The target is a Rieske 2Fe-2S domain-containing protein from Betaproteobacteria.

Target sequence: MPWKKVCSLNDLEKDQIAEFDVQGVLVAVVRGENQPVVIPPMCPHLEEPLCEGVCDGRTLTCHKHLWQWDLETGNPMGLAQKPLKRYDSKVEGDTLFALIDQEILYDYE

Starting nanobody, numbered sequentially rather than by an antibody scheme: EVQLVESGGGVVQPGGSLRLSCVASRIPVSKSSMAWYRQTPGNQRDWLATITRGGTLDYADSVKGRFTVSRDNAKNTVYLQMNSLRPEDTALYYCRDLLRQYWGQGTLVTVSS

Predicted starting complex, target first:
Amino acid sequence: MPWKKVCSLNDLEKDQIAEFDVQGVLVAVVRGENQPVVIPPMCPHLEEPLCEGVCDGRTLTCHKHLWQWDLETGNPMGLAQKPLKRYDSKVEGDTLFALIDQEILYDYE
Amino acid sequence: EVQLVESGGGVVQPGGSLRLSCVASRIPVSKSSMAWYRQTPGNQRDWLATITRGGTLDYADSVKGRFTVSRDNAKNTVYLQMNSLRPEDTALYYCRDLLRQYWGQGTLVTVSS
Repeated sequence: MPWKKVCSLNDLEKDQIAEFDVQGVLVAVVRGENQPVVIPPMCPHLEEPLCEGVCDGRTLTCHKHLWQWDLETGNPMGLAQKPLKRYDSKVEGDTLFALIDQEILYDYE
Repeated sequence: EVQLVESGGGVVQPGGSLRLSCVASRIPVSKSSMAWYRQTPGNQRDWLATITRGGTLDYADSVKGRFTVSRDNAKNTVYLQMNSLRPEDTALYYCRDLLRQYWGQGTLVTVSS
């Protein structure tokens, strides 16, 4: 079972979107108003880094074309037409883990 | 298109040190998450170390404490400082842009007496 350490919760501020490496797999972590969410670092829409976007507690907004997602569910909001894919994650103590079997990639048509 | 060029490889005795360089073009390393890998004949590339765009460092257990990744934004270069080298560190070393999946061409490190 490939649960892997992503970061310490002490490395995250509220609404921060930060990139972390998990043994050569790059992920973004978003700490909103609830538990941190672990996501692929690229926007589902186009090859843009989500870490340049904005989180406002519950909603993640991509900087480039302002697609939005609900962090808790991954559901698209507003203009977004694709869901936000997420890695399963858990917190044990102060440590955030993610279930990373394969790197999640989007298909850009 | 991002281009990555590794250099600094060579022959060194066990216990020695080398510093590898990865010069990037068309992308600033200050805004990039960059990693080092190595490959021995007949094997897949093994991840060694990462420096994220936010400055977070991550290392494989096999090199932790011996290798250090860093970057120099003014020279648009990522470094791998390798200390306490062992014969099993002999490999072709690559740098990689983790976000966009670009690879360099590699630089050879040989550790032998």

Each effect described here comes from scoring a modelled interface, so structures and outcomes alike are computed rather than measured.

## Design 1: S33P

The starting nanobody served as the first reference. Its Ser33, in CDR1, rested against Leu26 on a strand of the target and was changed to proline. Computed binding went down sharply, and the model could no longer place the binder with confidence. Proline removes a backbone NH and restricts the chain, which may have distorted this part of the binding surface.

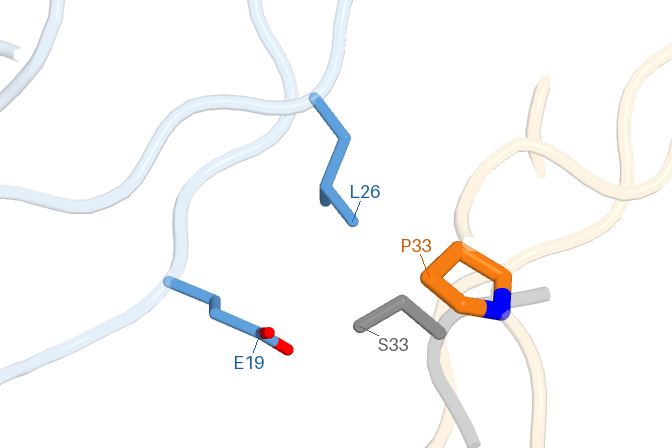
S33P is shown near target Glu19 and Leu26, with the old side chain in gray, the new one in orange and target residues in blue. Dashes in these pictures mark polar contacts in a single prediction; the text follows the consensus of the predictions, so the two can differ.

## Design 2: T50I and R53E

Both mutations lay in CDR2. Thr50 had touched and hydrogen-bonded to target Asp21, while Arg53 had formed salt bridges with target Glu19 and Glu52 and lain against Cys51. Predicted affinity was far lower, with no reliable binding geometry. Isoleucine cannot make that hydrogen bond, and glutamate brings negative charge to an acidic patch, so either could have been responsible.

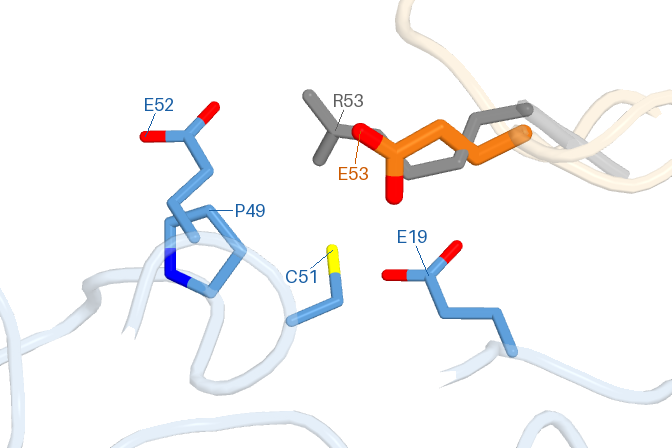
R53E is overlaid on the reference pose, with target Glu19, Pro49, Cys51 and Glu52.

## Design 3: T50I

Here T50I was made alone, replacing the threonine that bonded to target Asp21. The design was far inferior by the score, and its placement was uncertain. This mutation was therefore damaging even with Arg53 intact, probably because it offered the target's carboxylate a hydrocarbon in place of a hydroxyl.

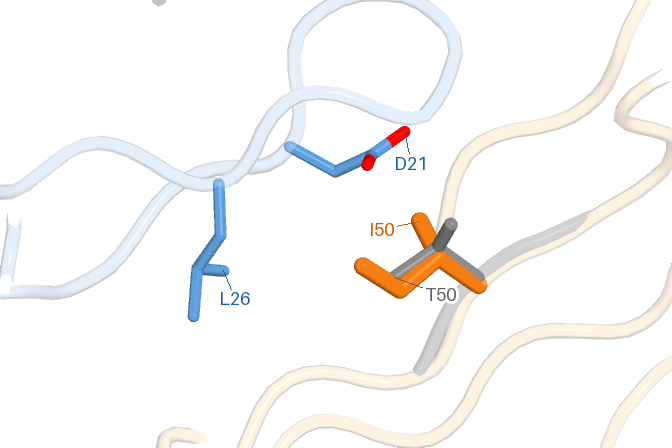
T50I is superimposed on the reference pose beside target Asp21 and Leu26.

## Design 4: T52F

Thr52, in CDR2, had only grazed target Asp21. Changing it to phenylalanine was expected to hurt badly, and no dependable complex emerged. A residue with little contact can still have little room, and a large aromatic ring may not have fitted against the target's acidic strand.

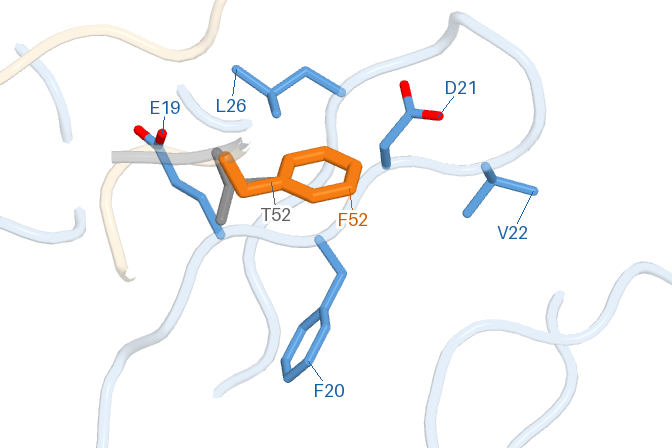
T52F is laid onto the reference pose, with target Glu19, Phe20, Asp21, Val22 and Leu26.

## Design 5: S33I

The binder's Ser33, next to target Leu26, became isoleucine. Computed binding fell steeply, and the binder's position was left in doubt. Pairing isoleucine with leucine is chemically reasonable, but the branched side chain was probably too large for the space that serine had occupied.

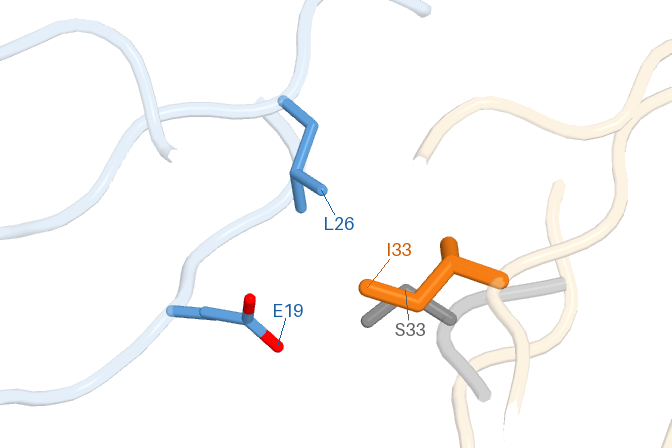
S33I appears alongside target Glu19 and Leu26.

## Design 6: R53S and L98Q

R53S replaced the arginine that bridged target Glu19 and Glu52. L98Q, in CDR3, put a polar amide where leucine had lain against target Gly24 and Leu26. Together they gave a much lower predicted affinity and no trustworthy pose. Giving up salt bridges and a nonpolar contact at once may have been more than this reference could absorb, though the two effects could not be separated.

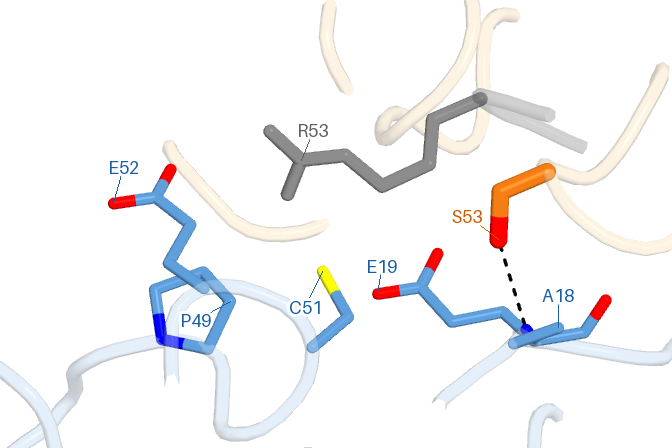
R53S is shown with target Ala18, Glu19, Pro49, Cys51 and Glu52.

## Design 7: S33H and R96N

Histidine replaced the binder's Ser33, beside target Leu26, and asparagine replaced Arg96, a CDR3 residue that only brushed target Gly24. By the score, the pair was far inferior, and the model did not settle on a binding mode. Crowding at position 33 would agree with the isoleucine result, but the loss of Arg96 may also have mattered.

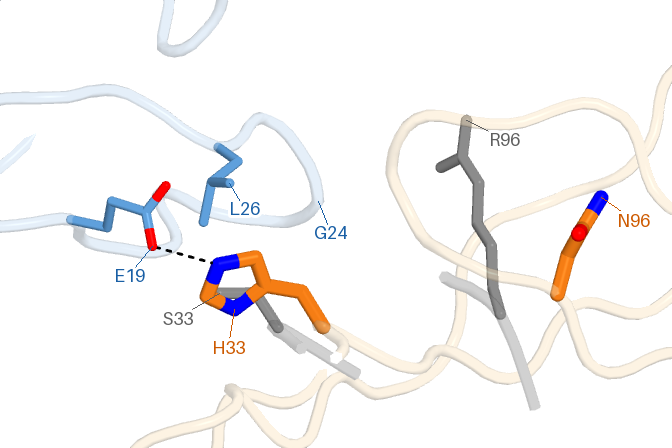
S33H and R96N are drawn with target Glu19, Gly24 and Leu26.

## Design 8: Q101R

Gln101, in CDR3, had made only glancing contact with Glu103, in a loop near the target's C-terminus. With arginine in its place, computed binding went up, and this design became the reference.

Arg101 formed a salt bridge with target Glu103 and lay against Leu105. Its long, positively charged side chain seems to have turned a marginal contact into a useful one. The gain came even though the binder's Arg53 lost its salt bridge to target Glu19.

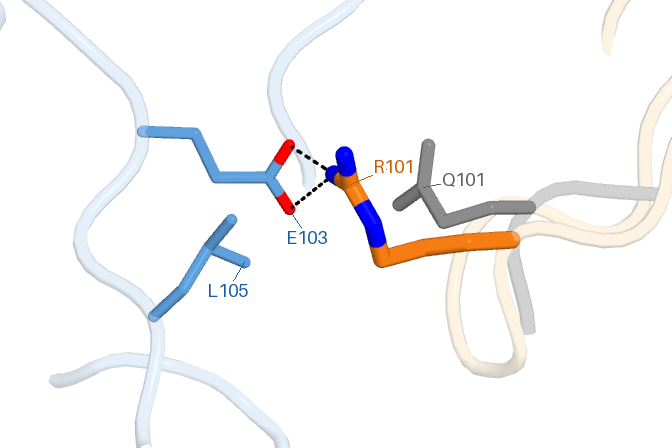
Q101R is shown with target Glu103 and Leu105.

## Design 9: S33A and D58N

In the new reference, Ser33 touched target Leu26 and hydrogen-bonded to Glu19. Asp58, in CDR2, bonded to the backbone of target Gln23 but sat close to the like charge of Asp21. They were changed to alanine and asparagine. Predicted affinity was higher, and both mutations joined Q101R in the reference.

Ala33 kept the Leu26 contact without the hydrogen bond, and Asn58 bonded to both the side chain and backbone of target Asp21. The binder's Arg53 regained its salt bridge to Glu19 and Leu98 its contact with Gly24, while Thr52 drew away from target Phe20. Replacing repulsion with hydrogen bonds is an appealing explanation, but neither mutation was tested alone.

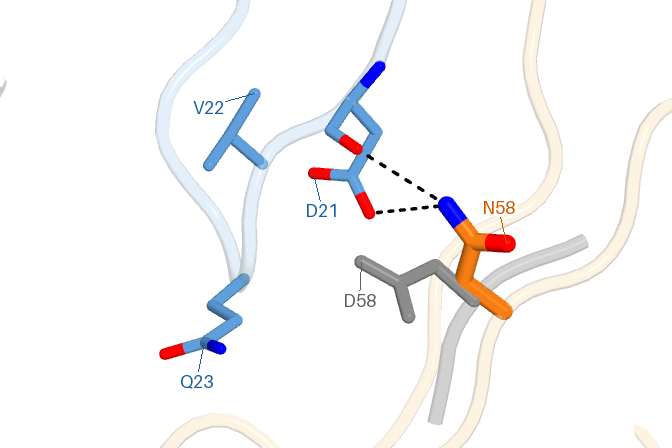
D58N is pictured with target Asp21, Val22 and Gln23.

## Design 10: N58L and R100I

Leucine replaced Asn58, which bonded to target Asp21, and isoleucine replaced Arg100, a CDR3 residue lying against target Met42. The combination was expected to hurt severely, and the complex could not be modelled reliably. Leucine has no polar group to offer Asp21, and isoleucine has less reach than arginine and no charge. Either or both could explain the drop.

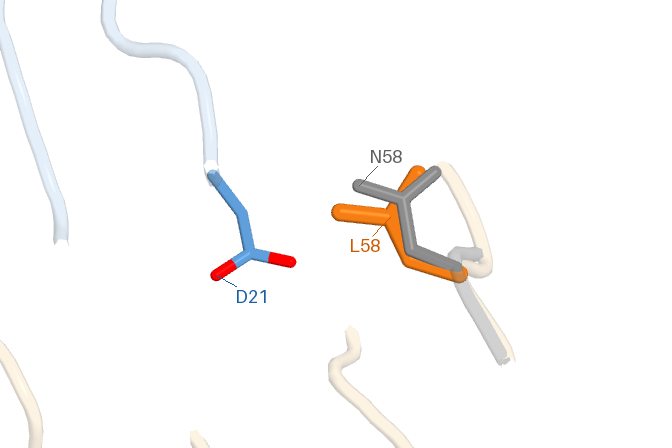
N58L is overlaid on the reference pose next to target Asp21.

## Design 11: L99A

Leu99, in CDR3, nestled among target Leu26, Pro41, Met42 and Pro49. Trimming it to alanine lowered computed binding. Of those partners, Ala99 reached only Met42, suggesting that a methyl group was too small to cover this hydrophobic patch.

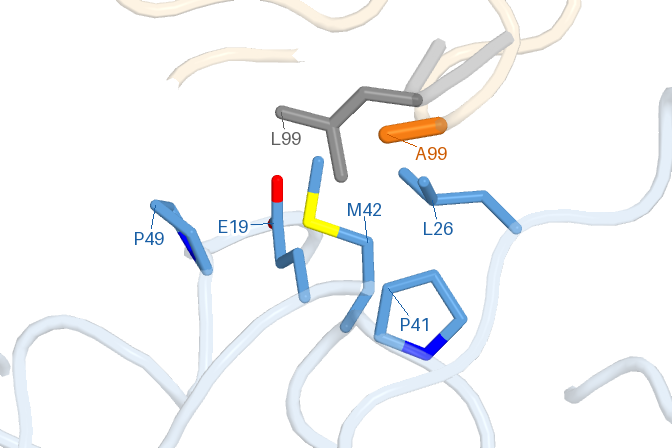
L99A is shown among target Glu19, Leu26, Pro41, Met42 and Pro49.

## Design 12: T50P

Thr50, still hydrogen-bonded to target Asp21, was changed to proline. Predicted affinity was far below that of the reference, and the docking was uncertain. Like isoleucine, proline lacks the hydroxyl that Asp21 had accepted a bond from, and it may also have strained the binder's backbone.

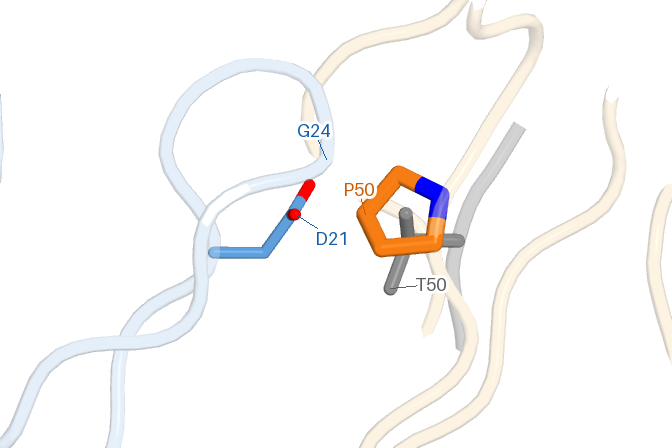
T50P is placed on the reference pose with target Asp21 and Gly24.

## Design 13: T50A and L98V

This design shortened two binder side chains: Thr50, the partner of target Asp21, and Leu98, which met target Gly24 and Leu26. Computed binding went down a long way, leaving no credible pose. The result fitted a need for the hydroxyl at position 50, since even a small replacement accompanied a large loss. However, valine's shorter reach at position 98 could have contributed.

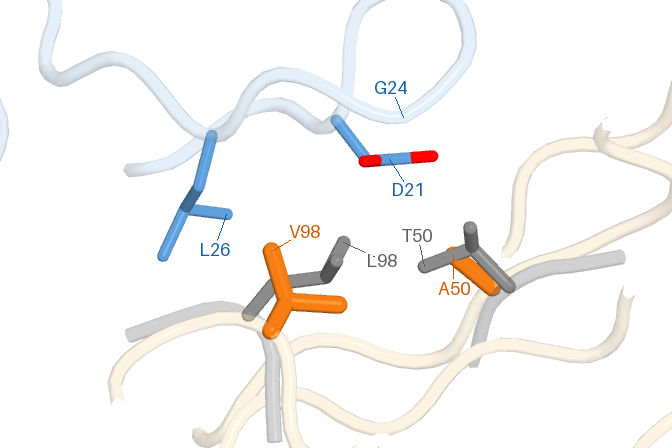
L98V and T50A appear with target Asp21, Gly24 and Leu26.

## Design 14: R100Q

The binder's Arg100, which leaned on target Met42, became glutamine. This design was inferior by the score. Gln100 only skimmed Met42, so the length of arginine probably mattered for that contact. Its charge may also have suited the acidic target, although no salt bridge had been modelled for it.

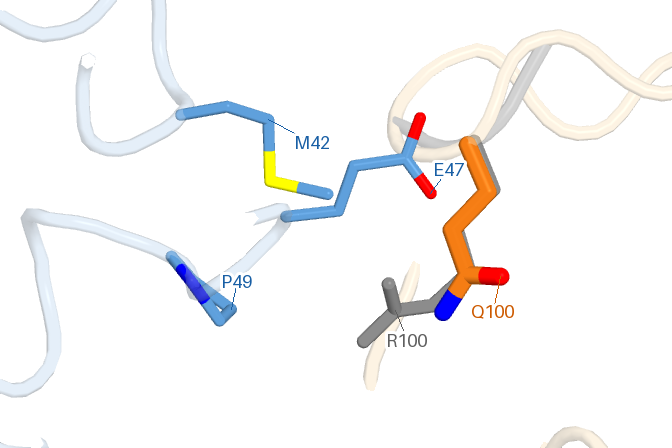
R100Q is drawn with target Met42, Glu47 and Pro49.

## Design 15: T52N

Asparagine replaced the binder's Thr52, which was only just in contact with target Asp21. Predicted affinity was essentially unchanged, and the reference kept threonine. Asn52 lightly touched target Glu19 instead, and the binder's Asn58 settled more closely against Asp21. Unlike phenylalanine, a compact polar residue appeared to fit here, though it added little.

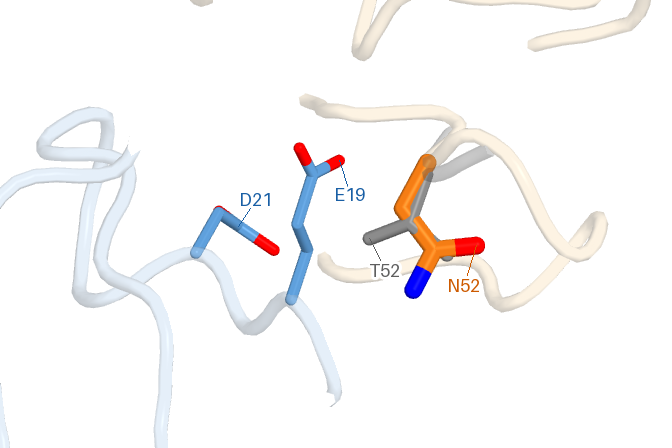
T52N is shown beside target Glu19 and Asp21.

## Design 16: L98Y and R101Y

Two CDR3 residues became tyrosine: Leu98, which touched target Gly24 and Leu26, and Arg101, which paired with target Glu103 and touched Leu105. Computed binding went down.

The binder shifted on the target. Tyr98 kept the Leu26 contact and hydrogen-bonded to Asp21 and the Gly24 backbone, while Tyr101 lay against Met42, without a salt bridge. The binder's Trp47, Arg53 and Asn58 gained contacts, but Leu99 lost hold of target Leu26, Pro41 and Met42. The additions apparently did not repay the lost charge pair and hydrophobic packing.

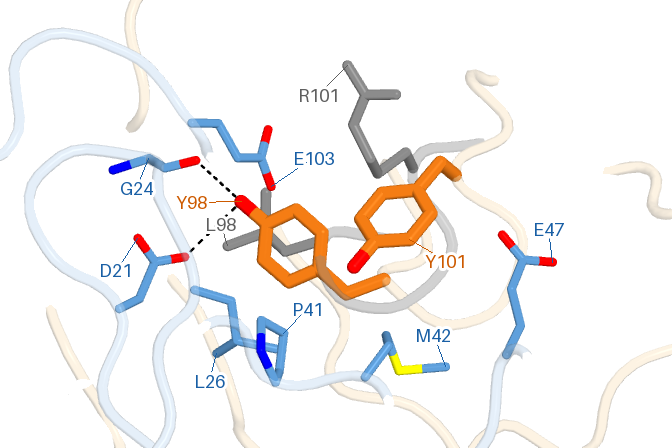
L98Y and R101Y are displayed with target Asp21, Gly24, Leu26, Pro41, Met42, Glu47 and Glu103.

## Design 17: L99H

Histidine took the place of Leu99 in the patch formed by target Leu26, Pro41, Met42 and Pro49. The mutation was expected to hurt. His99 still touched Leu26 and Met42 but left both prolines and hydrogen-bonded to target Glu19, which lost its salt bridge with the binder's Arg53. A polar ring seemed a poorer match for the patch than leucine.

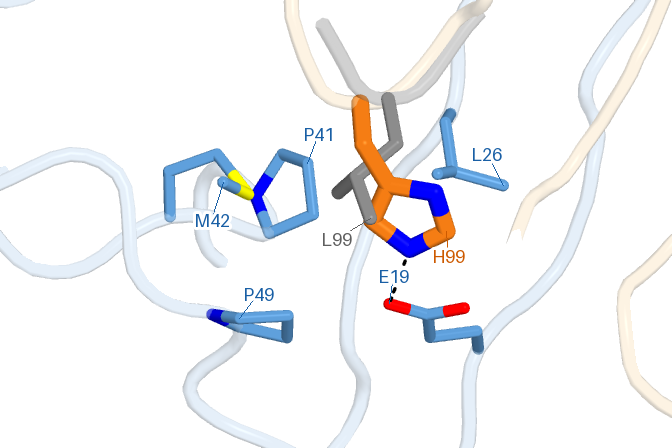
L99H is seen with target Glu19, Leu26, Pro41, Met42 and Pro49.

## Design 18: R53S and L98Q

The mutations of design 6 were now made in the reference carrying S33A, D58N and Q101R. Arg53 had again bridged target Glu19 and Glu52, and Leu98 had touched Gly24 and Leu26. Computed binding stayed about level, and the reference was retained.

Ser53 hydrogen-bonded to target Glu19, while Gln98 bonded to Asp21 and the Gly24 backbone and still touched Leu26. The binder's Trp47 gained a hydrogen bond to Asp21 as Asn58 lost one. These new bonds may have offset the missing salt bridges, with the intervening mutations helping to hold the pose. The same pair could thus be very costly in one background and neutral in another.

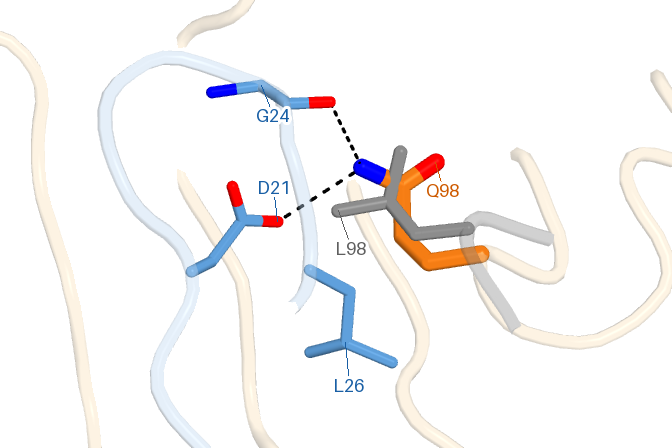
L98Q is shown with target Asp21, Gly24 and Leu26.

## Design 19: L99E

The binder's Leu99, in contact with target Leu26, Pro41, Met42 and Pro49, was changed to glutamate. Predicted affinity was much lower. Glu99 kept Leu26 and Met42, lost the prolines and sat close to the negative charge of target Glu19. Repulsion on top of poorer packing would explain why it fared worse than alanine or histidine.

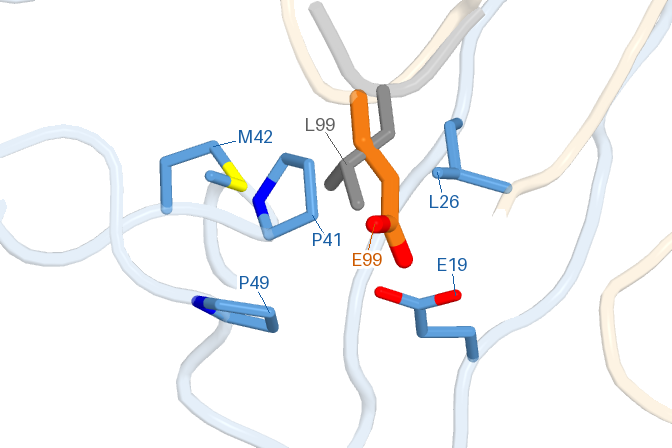
L99E is pictured among target Glu19, Leu26, Pro41, Met42 and Pro49.

## The final design

Design 9, carrying S33A, D58N and Q101R, was the best overall. Its interface was modelled with confidence, and its predicted affinity was far higher than that of the starting nanobody.

Final sequence: EVQLVESGGGVVQPGGSLRLSCVASRIPVSKSAMAWYRQTPGNQRDWLATITRGGTLNYADSVKGRFTVSRDNAKNTVYLQMNSLRPEDTALYYCRDLLRRYWGQGTLVTVSS

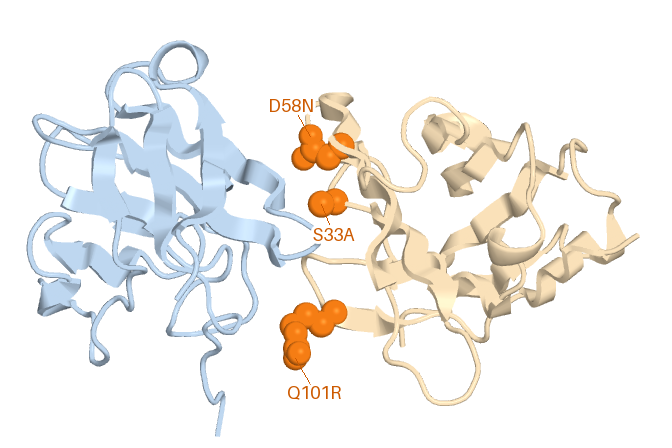
The whole final complex has the target in pale blue, the binder in pale orange and the side chains that differ from the start as orange spheres.

## What the predictions favored

The target presented a hydrophobic patch bordered by acidic residues. For the patch of Leu26, Pro41, Met42 and Pro49, the predictions favored leucine at binder position 99 over smaller, polar or acidic replacements. Beside it, they favored a small residue at 33 and the long arginine side chain at 100, against target Met42.

Around target Asp21, they favored neutral hydrogen-bond donors: threonine at 50 and, as part of a pair of mutations, asparagine at 58. Arginine at 101 suited target Glu103 and Leu105. Arg53, facing target Glu19 and Glu52, and Leu98, against Gly24 and Leu26, also carried the interface, although serine and glutamine together could stand in for them in the improved background. Framework residues Tyr37 and Trp47, which were never varied, held the target's loop at Gln23 and Gly24.

The predictions argued against bulk at 33 or 52, proline at 33 or 50, nonpolar replacements for the partners of Asp21, and negative charge near the target's carboxylates. Extra hydrogen bonds were not favored when they came at the cost of the hydrophobic contacts at position 99.